# Nanobody variants against a phage tail assembly chaperone from Nitrosomonadaceae

Target sequence: MTQPKLKITPNPTFQGEVPIGGHGEAEPLVLQITFRHMGKKAARAWLVGMEGSERPAADTLLEIVSGVQDESGVEIPASAAVFEELMDNYPQPFADIVTAWSDFLTGARQKN

Starting nanobody, numbered sequentially along the chain: EVQLVESGGGLVQAGGSLRLSCVASGITFSLLFMAWYRQPPGNERDWVATILGRNLDYADSVKGRFTVSRDNAKNTLYLQMNSLEPEDTATYYCWDFNNRIWGQGTLVTVSS

Folding the sequences together gives this model.
Amino acid sequence: MTQPKLKITPNPTFQGEVPIGGHGEAEPLVLQITFRHMGKKAARAWLVGMEGSERPAADTLLEIVSGVQDESGVEIPASAAVFEELMDNYPQPFADIVTAWSDFLTGARQKN
Amino acid sequence: EVQLVESGGGLVQAGGSLRLSCVASGITFSLLFMAWYRQPPGNERDWVATILGRNLDYADSVKGRFTVSRDNAKNTLYLQMNSLEPEDTATYYCWDFNNRIWGQGTLVTVSS
């Protein structure tokens, strides 16, 4: 039986399921998102650095998201256009995505 | 149409406590991704604390003295400030990362 080697450097990306809250009574849109890994110290600095930022929210999301799966399970690259469409059609996709990313980095979403 | 209104500021003696409120209106989301900032007289706006889903983070200068909490039923974000020091004198603002809006601010003055 082969013993696994310790790998301290994490994979550069990870996937997670993100519910995007809908308008009113609509059910959430659940996306499979491929996130870029970031160490927790760097992630904290990234979050703090968004104070009063004039950068478009879509460009901000591209710093942490590399891909999104469509309804067929086919991954498409993340793009500003995809995020702009989400933000046009849903009440808070920026917050939903960033919250999920932070929770995955800390392990909070994987509790029970 | 989306607005944030801070309240609860005032004059307090050093060592005292205040609780600030930030009421969100025109918003259909929970207060998932919010922050408190402050601007001391004649100075730049400084980060105080962030709430991101279940994750809370604080500036070192306030850690252990300030607590952020959220009441989604009231659309209200709170900042509990204990053991206040004259250096905490500032106008306090809440910030909504999703909508990229500031509140009007509430003035806190801590006398020695």

All structures and outcomes here were computed, and none has been checked by experiment.

## Phe33→Leu, Arg54→Lys, Asn98→Ile

In the starting nanobody, the first reference, Phe33 of CDR1 lay against target Leu47, Met50, Phe94, Ala95 and Val98. Arg54 of CDR2 formed a salt bridge with target Asp103, and Asn98 of CDR3 hydrogen-bonded to the target backbone at Pro91 and Ala95. The variant scored below the reference and could not be placed reliably. Isoleucine cannot make asparagine's side-chain hydrogen bonds, which may have contributed.

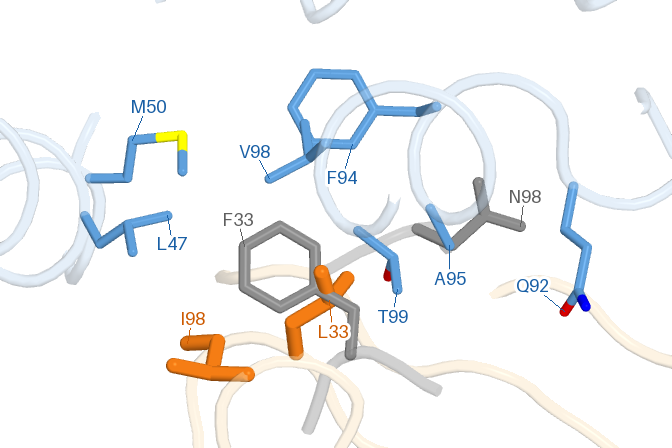
Phe33→Leu and Asn98→Ile near target Leu47, Gln92 and Ala95, with old side chains gray, new ones orange and target residues blue. These views use one predicted model apiece and draw its polar contacts as dashes; the text counts only contacts that most of the models share.

## Phe33→Ile, Phe97→Leu, Asn98→Phe

These swaps replaced Phe33, Asn98 and the CDR3 residue Phe97, which touched target Met50. The combination was computed to be unfavorable, and its pose was uncertain. Two rings had been removed from the hydrophobic patch and a polar group lost, so no single cause stood out.

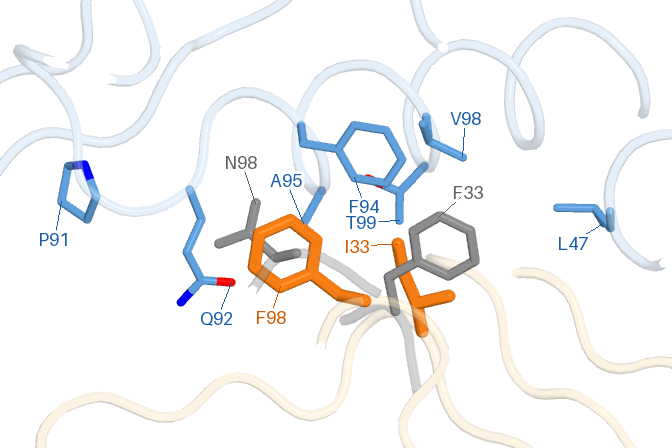
Phe33→Ile and Asn98→Phe near target Leu47, Pro91 and Ala95.

## Phe29→Asp, Phe97→Met, Asn98→Trp

Phe29 in CDR1 only grazed target Gln92, while Phe97 met target Met50 and Asn98 bonded to the target backbone. Weaker binding was predicted, with no dependable pose. Tryptophan may be too bulky for a site so close to that backbone.

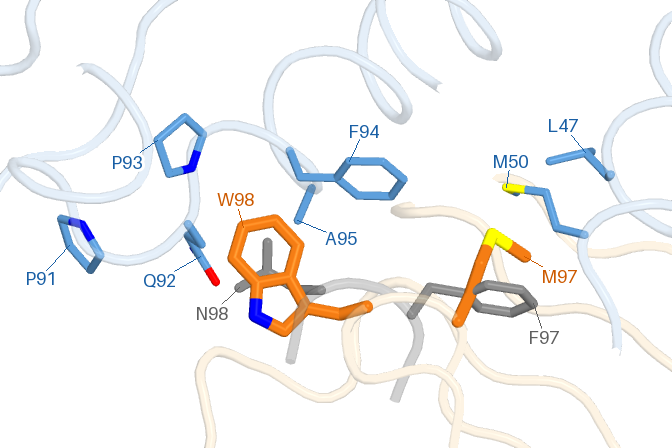
Asn98→Trp and Phe97→Met near target Met50, Pro91 and Phe94.

## Phe29→Tyr, Ser30→Glu, Asn55→Lys

Phe29 and Ser30 made marginal contact with target Gln92, and Asn55 of CDR2 hydrogen-bonded to target Ser102 and Asp103. The modelled interface improved, and this variant became the reference.

Tyr29 rested on target Pro91 and Gln92, and Glu30 made a backbone hydrogen bond with Gln92. Lys55 lay along target Ser102 and Thr106 and formed a salt bridge with Asp103. Both firmer CDR1 contact and the new charge pair could have helped.

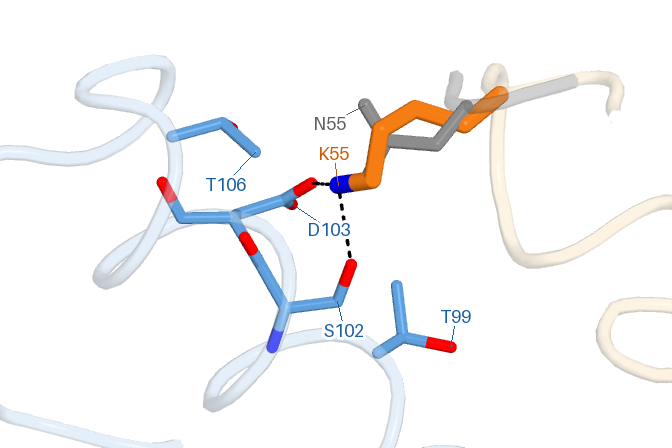
Asn55→Lys near target Ser102, Asp103 and Thr106.

## Phe33→Ala, Asn99→Arg

Phe33 covered the target patch around Leu47 and Phe94, whereas Asn99 of CDR3 had no lasting contact. The pair scored far below the reference and gave no reliable pose. Either the lost ring or the added charge might have been responsible in this background.

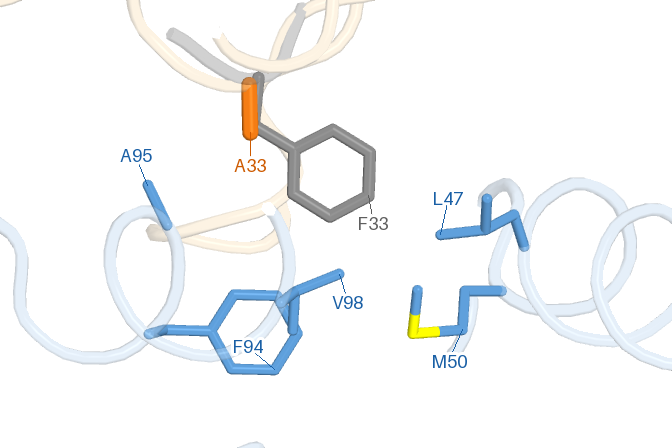
Phe33→Ala near target Leu47, Met50 and Phe94.

## Thr28→Ser, Tyr29→Trp, Lys55→Asn

Thr28 in CDR1 brushed target His23, Tyr29 touched target Pro91 and Gln92, and Lys55 paired with target Asp103. These swaps were expected to hurt binding. Ser28 made no steady contact, Trp29 kept only Pro91, and Asn55 offered a hydrogen bond in place of the salt bridge. Partly undoing the earlier gains probably explained the decline.

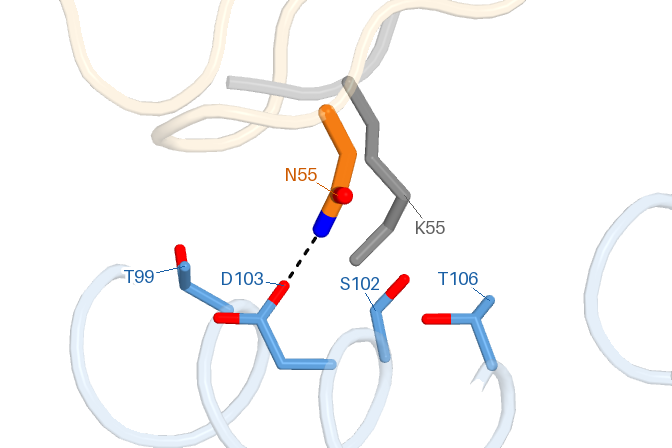
Lys55→Asn near target Ser102, Asp103 and Thr106.

## Leu32→Ser, Asn98→Thr

Leu32 of CDR1 and Asn98 both touched target Gln92, and Asn98 also bonded to the backbone of target Pro91. The modelled interface deteriorated. Ser32 gained a hydrogen bond to Gln92, but Glu30 lost its own, and Thr98 no longer bonded to Pro91. Threonine's hydroxyl may not reach as far as the asparagine amide.

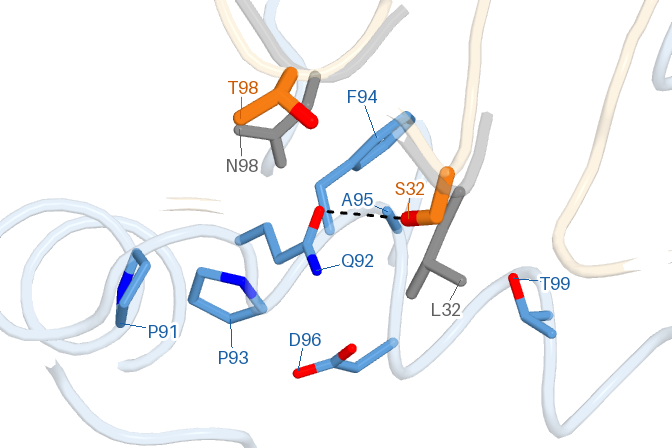
Asn98→Thr and Leu32→Ser near target Pro91 and Gln92.

## Leu32→Tyr, Asp57→Arg, Asn98→Gln

Leu32 and Asn98 sat against target Gln92, and Asp57 of CDR2 formed a salt bridge with target Arg44. The variant was predicted to bind much more weakly, and its position was unresolved. Arginine at 57 would face a like charge, a plausible penalty alongside the two other enlarged side chains.

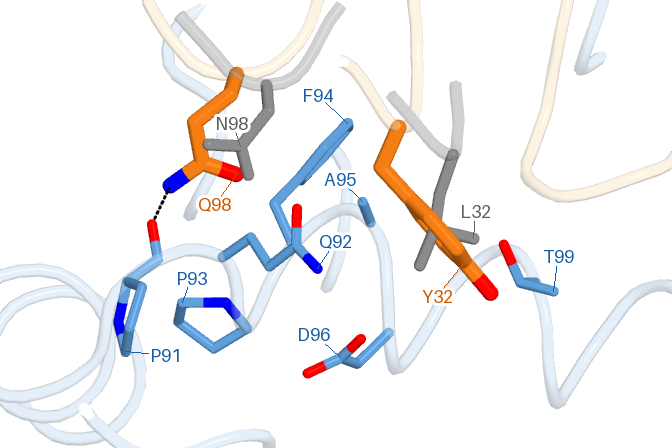
Asn98→Gln and Leu32→Tyr near target Pro91, Gln92 and Ala95.

## Leu32→Lys, Arg54→Glu

Leu32 touched target Gln92, while Arg54 had no persistent contact in this reference. The variant scored above the reference and replaced it.

Lys32 stretched across target Ala95 and Thr99 and formed a salt bridge with Asp96. Lysine suits this helix face because its hydrocarbon stem can cover small residues while its tip meets the acid. Glu54 made no steady contact, so Lys32 was the likelier contributor, although neither swap was tested alone.

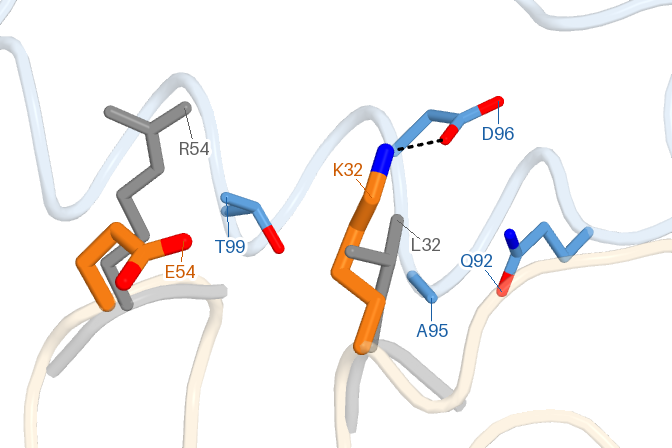
Leu32→Lys and Arg54→Glu, with target Ala95, Asp96 and Thr99.

## Phe33→Trp, Asp57→Gln, Tyr58→Val

Phe33 occupied the hydrophobic patch, while Asp57 and Tyr58 of CDR2 held target Arg44 through a salt bridge and a backbone hydrogen bond. The set was computed to be unfavorable. Trp33 touched the same residues as before, but Gln57 scarcely reached Arg44 and Val58 lost contact. Framework Trp47 also shifted from target Arg44 and Val48 toward Glu51. Loosening around Arg44 was the likely cost.

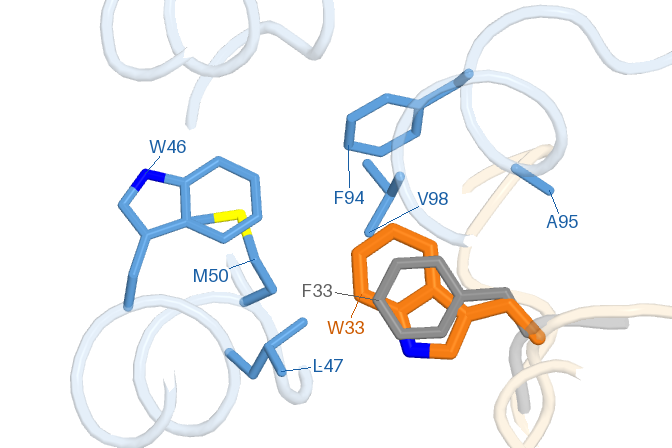
Phe33→Trp near target Leu47, Met50 and Phe94.

## Phe33→Ala, Tyr58→Arg

Phe33 still contacted target Leu47, Met50, Phe94, Ala95 and Val98, and Tyr58 made its backbone bond with target Arg44. Tighter binding was predicted, and both swaps entered the reference.

Ala33 touched only target Ala95, and Arg58 preserved the backbone bond. Phe97 now reached target Leu47, Asn98 bonded to the backbone of target Phe94, and Lys55 bonded to target Thr106, although Leu52 and Asp57 lost some packing. The smaller residue may have let CDR3 settle closer. Ala33 had scored poorly with Asn99→Arg in an earlier background, so its effect apparently depended on the accompanying residues.

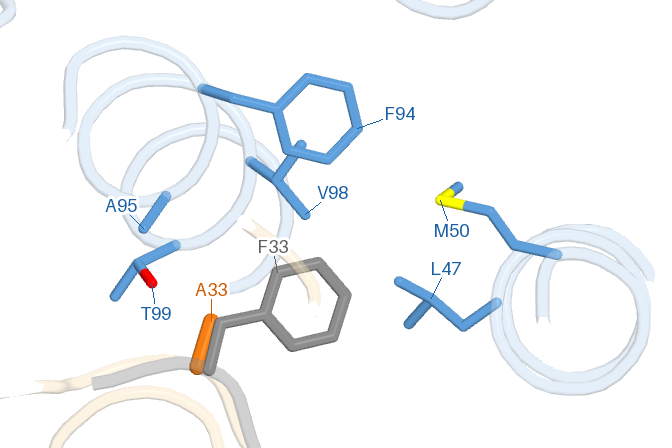
Phe33→Ala near target Leu47, Phe94 and Ala95.

## Phe97→Pro, Arg100→Ala

In CDR3, Phe97 lay on target Leu47, Met50 and Phe94. Arg100 lay on target Met50 and Ala57 and bonded to the backbone of target Arg55. The modelled interface deteriorated sharply, leaving no trustworthy pose. Both swaps removed large contacting side chains, and proline may also have distorted the loop.

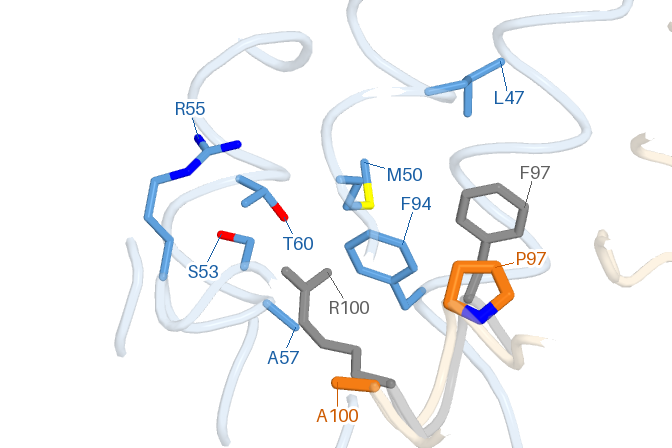
Phe97→Pro and Arg100→Ala, laid onto the earlier design's pose, near target Leu47, Met50 and Arg55.

## Lys32→Gly, Leu52→Phe

Lys32 paired with target Asp96, and Leu52 of CDR2 touched target Leu47. This variant scored far below the reference and had no well-defined placement. Glycine removed the possibility of a salt bridge, while phenylalanine may have crowded the target helix.

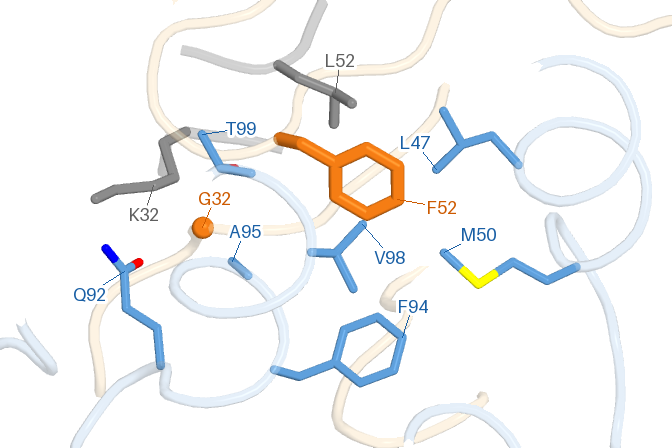
Leu52→Phe and Lys32→Gly near target Leu47, Ala95 and Thr99.

## Tyr29→Ser, Lys32→Tyr, Lys55→Tyr

Tyr29 covered target Pro91 and Gln92, Lys32 paired with target Asp96, and Lys55 hydrogen-bonded to target Ser102 and Thr106. The swaps were expected to hurt binding considerably.

Ser29 bonded to Gln92 but left Pro91, and Tyr55 merely rested on Thr106. Tyr32 packed broadly and hydrogen-bonded to Gln92 and Asp96, yet could not form the salt bridge. These neutral contacts apparently did not make up for what was lost.

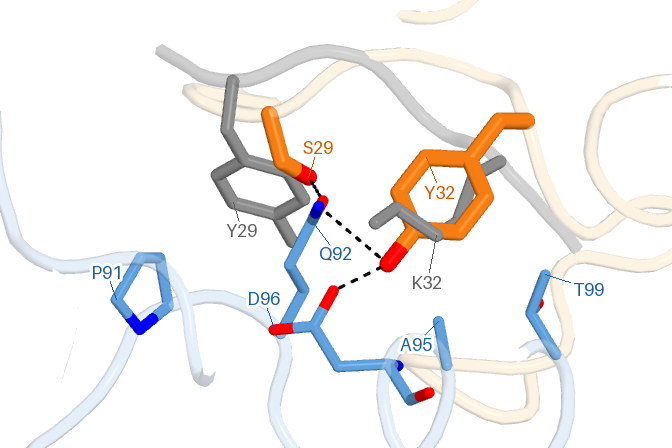
Lys32→Tyr and Tyr29→Ser near target Pro91, Gln92 and Asp96.

## Leu31→Pro, Gly53→Leu, Arg100→Ile

Leu31 of CDR1 and Gly53 of CDR2 lightly touched target Gln92 and Thr99, respectively, and Arg100 bonded to the backbone of target Arg55. Much weaker binding was predicted, without a settled pose. Isoleucine lacks arginine's reach and hydrogen-bond donors, and the other swaps could have strained their loops.

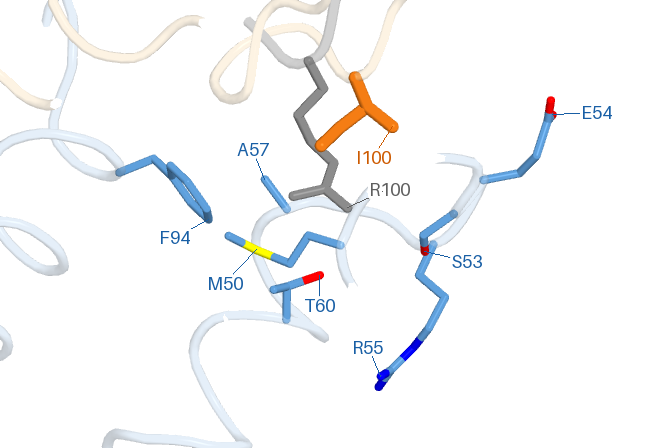
Arg100→Ile near target Met50, Arg55 and Ala57.

## Tyr29→Ser, Trp95→Val

Tyr29 lay on target Pro91 and Gln92, and Trp95 of CDR3 on target Met50 and Glu51. The pair was computed to be strongly unfavorable. Ser29 retained only Gln92, and Val95 hardly reached Glu51. Glu30 also lost its bond to Gln92, and Phe97 separated from target Leu47, suggesting that the two rings had supported neighboring contacts.

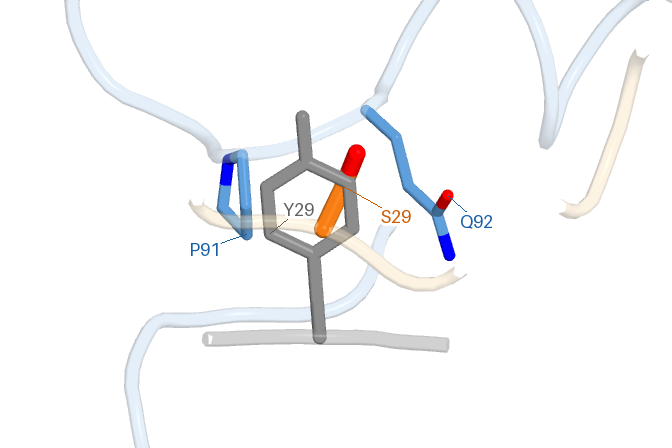
Tyr29→Ser near target Pro91 and Gln92.

## Gly53→Asn, Asn98→Asp

Gly53 skimmed target Thr99, and Asn98 bonded to the target backbone at Pro91, Phe94 and Ala95. The variant scored below the reference. Asn53 packed against Thr99, while Asp98 kept the Phe94 and Ala95 bonds but lost the one to Pro91. A carboxylate can accept hydrogen bonds from backbone NH groups but cannot donate to a carbonyl, which may explain that loss.

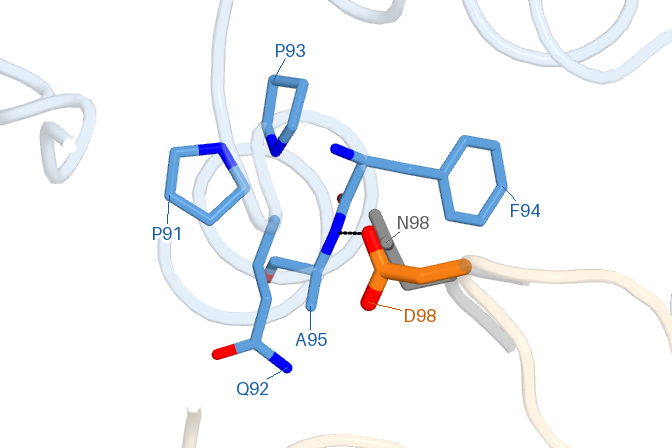
Asn98→Asp near target Pro91, Phe94 and Ala95.

## Lys32→Leu, Asn98→Tyr

Lys32 formed the salt bridge with target Asp96, and Asn98 held the nearby target backbone. The modelled interface deteriorated greatly, and no reliable pose emerged. Leucine had been tolerated at 32 in earlier references, so the bulky Tyr98 probably added to the cost of losing the charge pair.

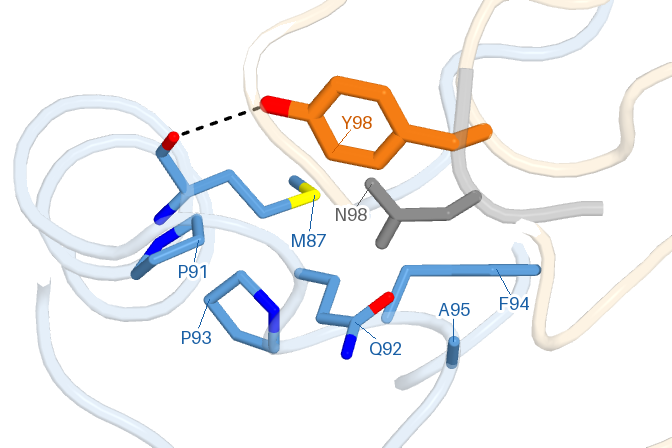
Asn98→Tyr near target Pro91, Gln92 and Phe94.

## What the predictions favor

The best design came from the Phe33→Ala, Tyr58→Arg variant and also carried Tyr29, Glu30, Lys32, Glu54 and Lys55. It scored far above the starting nanobody, with a confidently modelled interface.

Final sequence: EVQLVESGGGLVQAGGSLRLSCVASGITYELKAMAWYRQPPGNERDWVATILGEKLDRADSVKGRFTVSRDNAKNTLYLQMNSLEPEDTATYYCWDFNNRIWGQGTLVTVSS

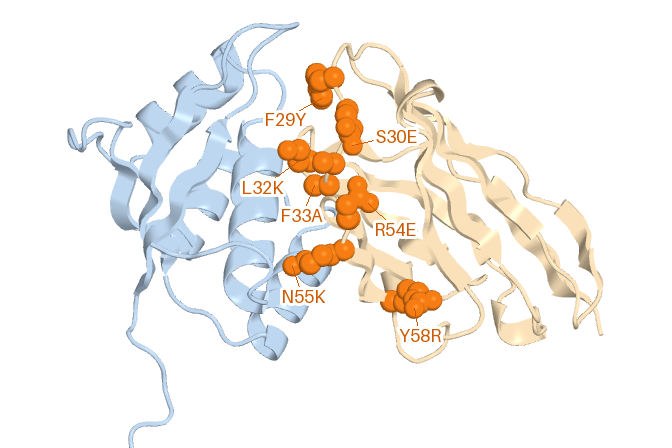
The final complex, with the target pale blue, the binder pale orange and side chains that differ from the start as orange spheres.

The predictions favor covering the target's Leu47, Met50 and Phe94 patch with binder Leu52, Trp95 and Phe97, flanked by Arg100 and by framework Tyr37, Trp47 and Trp102. With these in place, position 33 can be small, at least alongside Lys32 and Arg58. Binder Tyr29 supplies a ring against target Pro91 and Gln92.

Around this core, the models favor matched polar groups: lysine at 32 for target Asp96, aspartate at 57 for target Arg44, and lysine at 55 for target Ser102 and Thr106. Position 98 appears to need a compact amide that can both donate to and accept from the target backbone, since every variant that replaced Asn98 scored lower.

Swaps to avoid, on these predictions, are those that add bulk at 98, shrink 29, 95, 97 or 100, or remove the matching charge at 32 or 57. Because the swaps were always made in combination, each of these preferences remains an inference.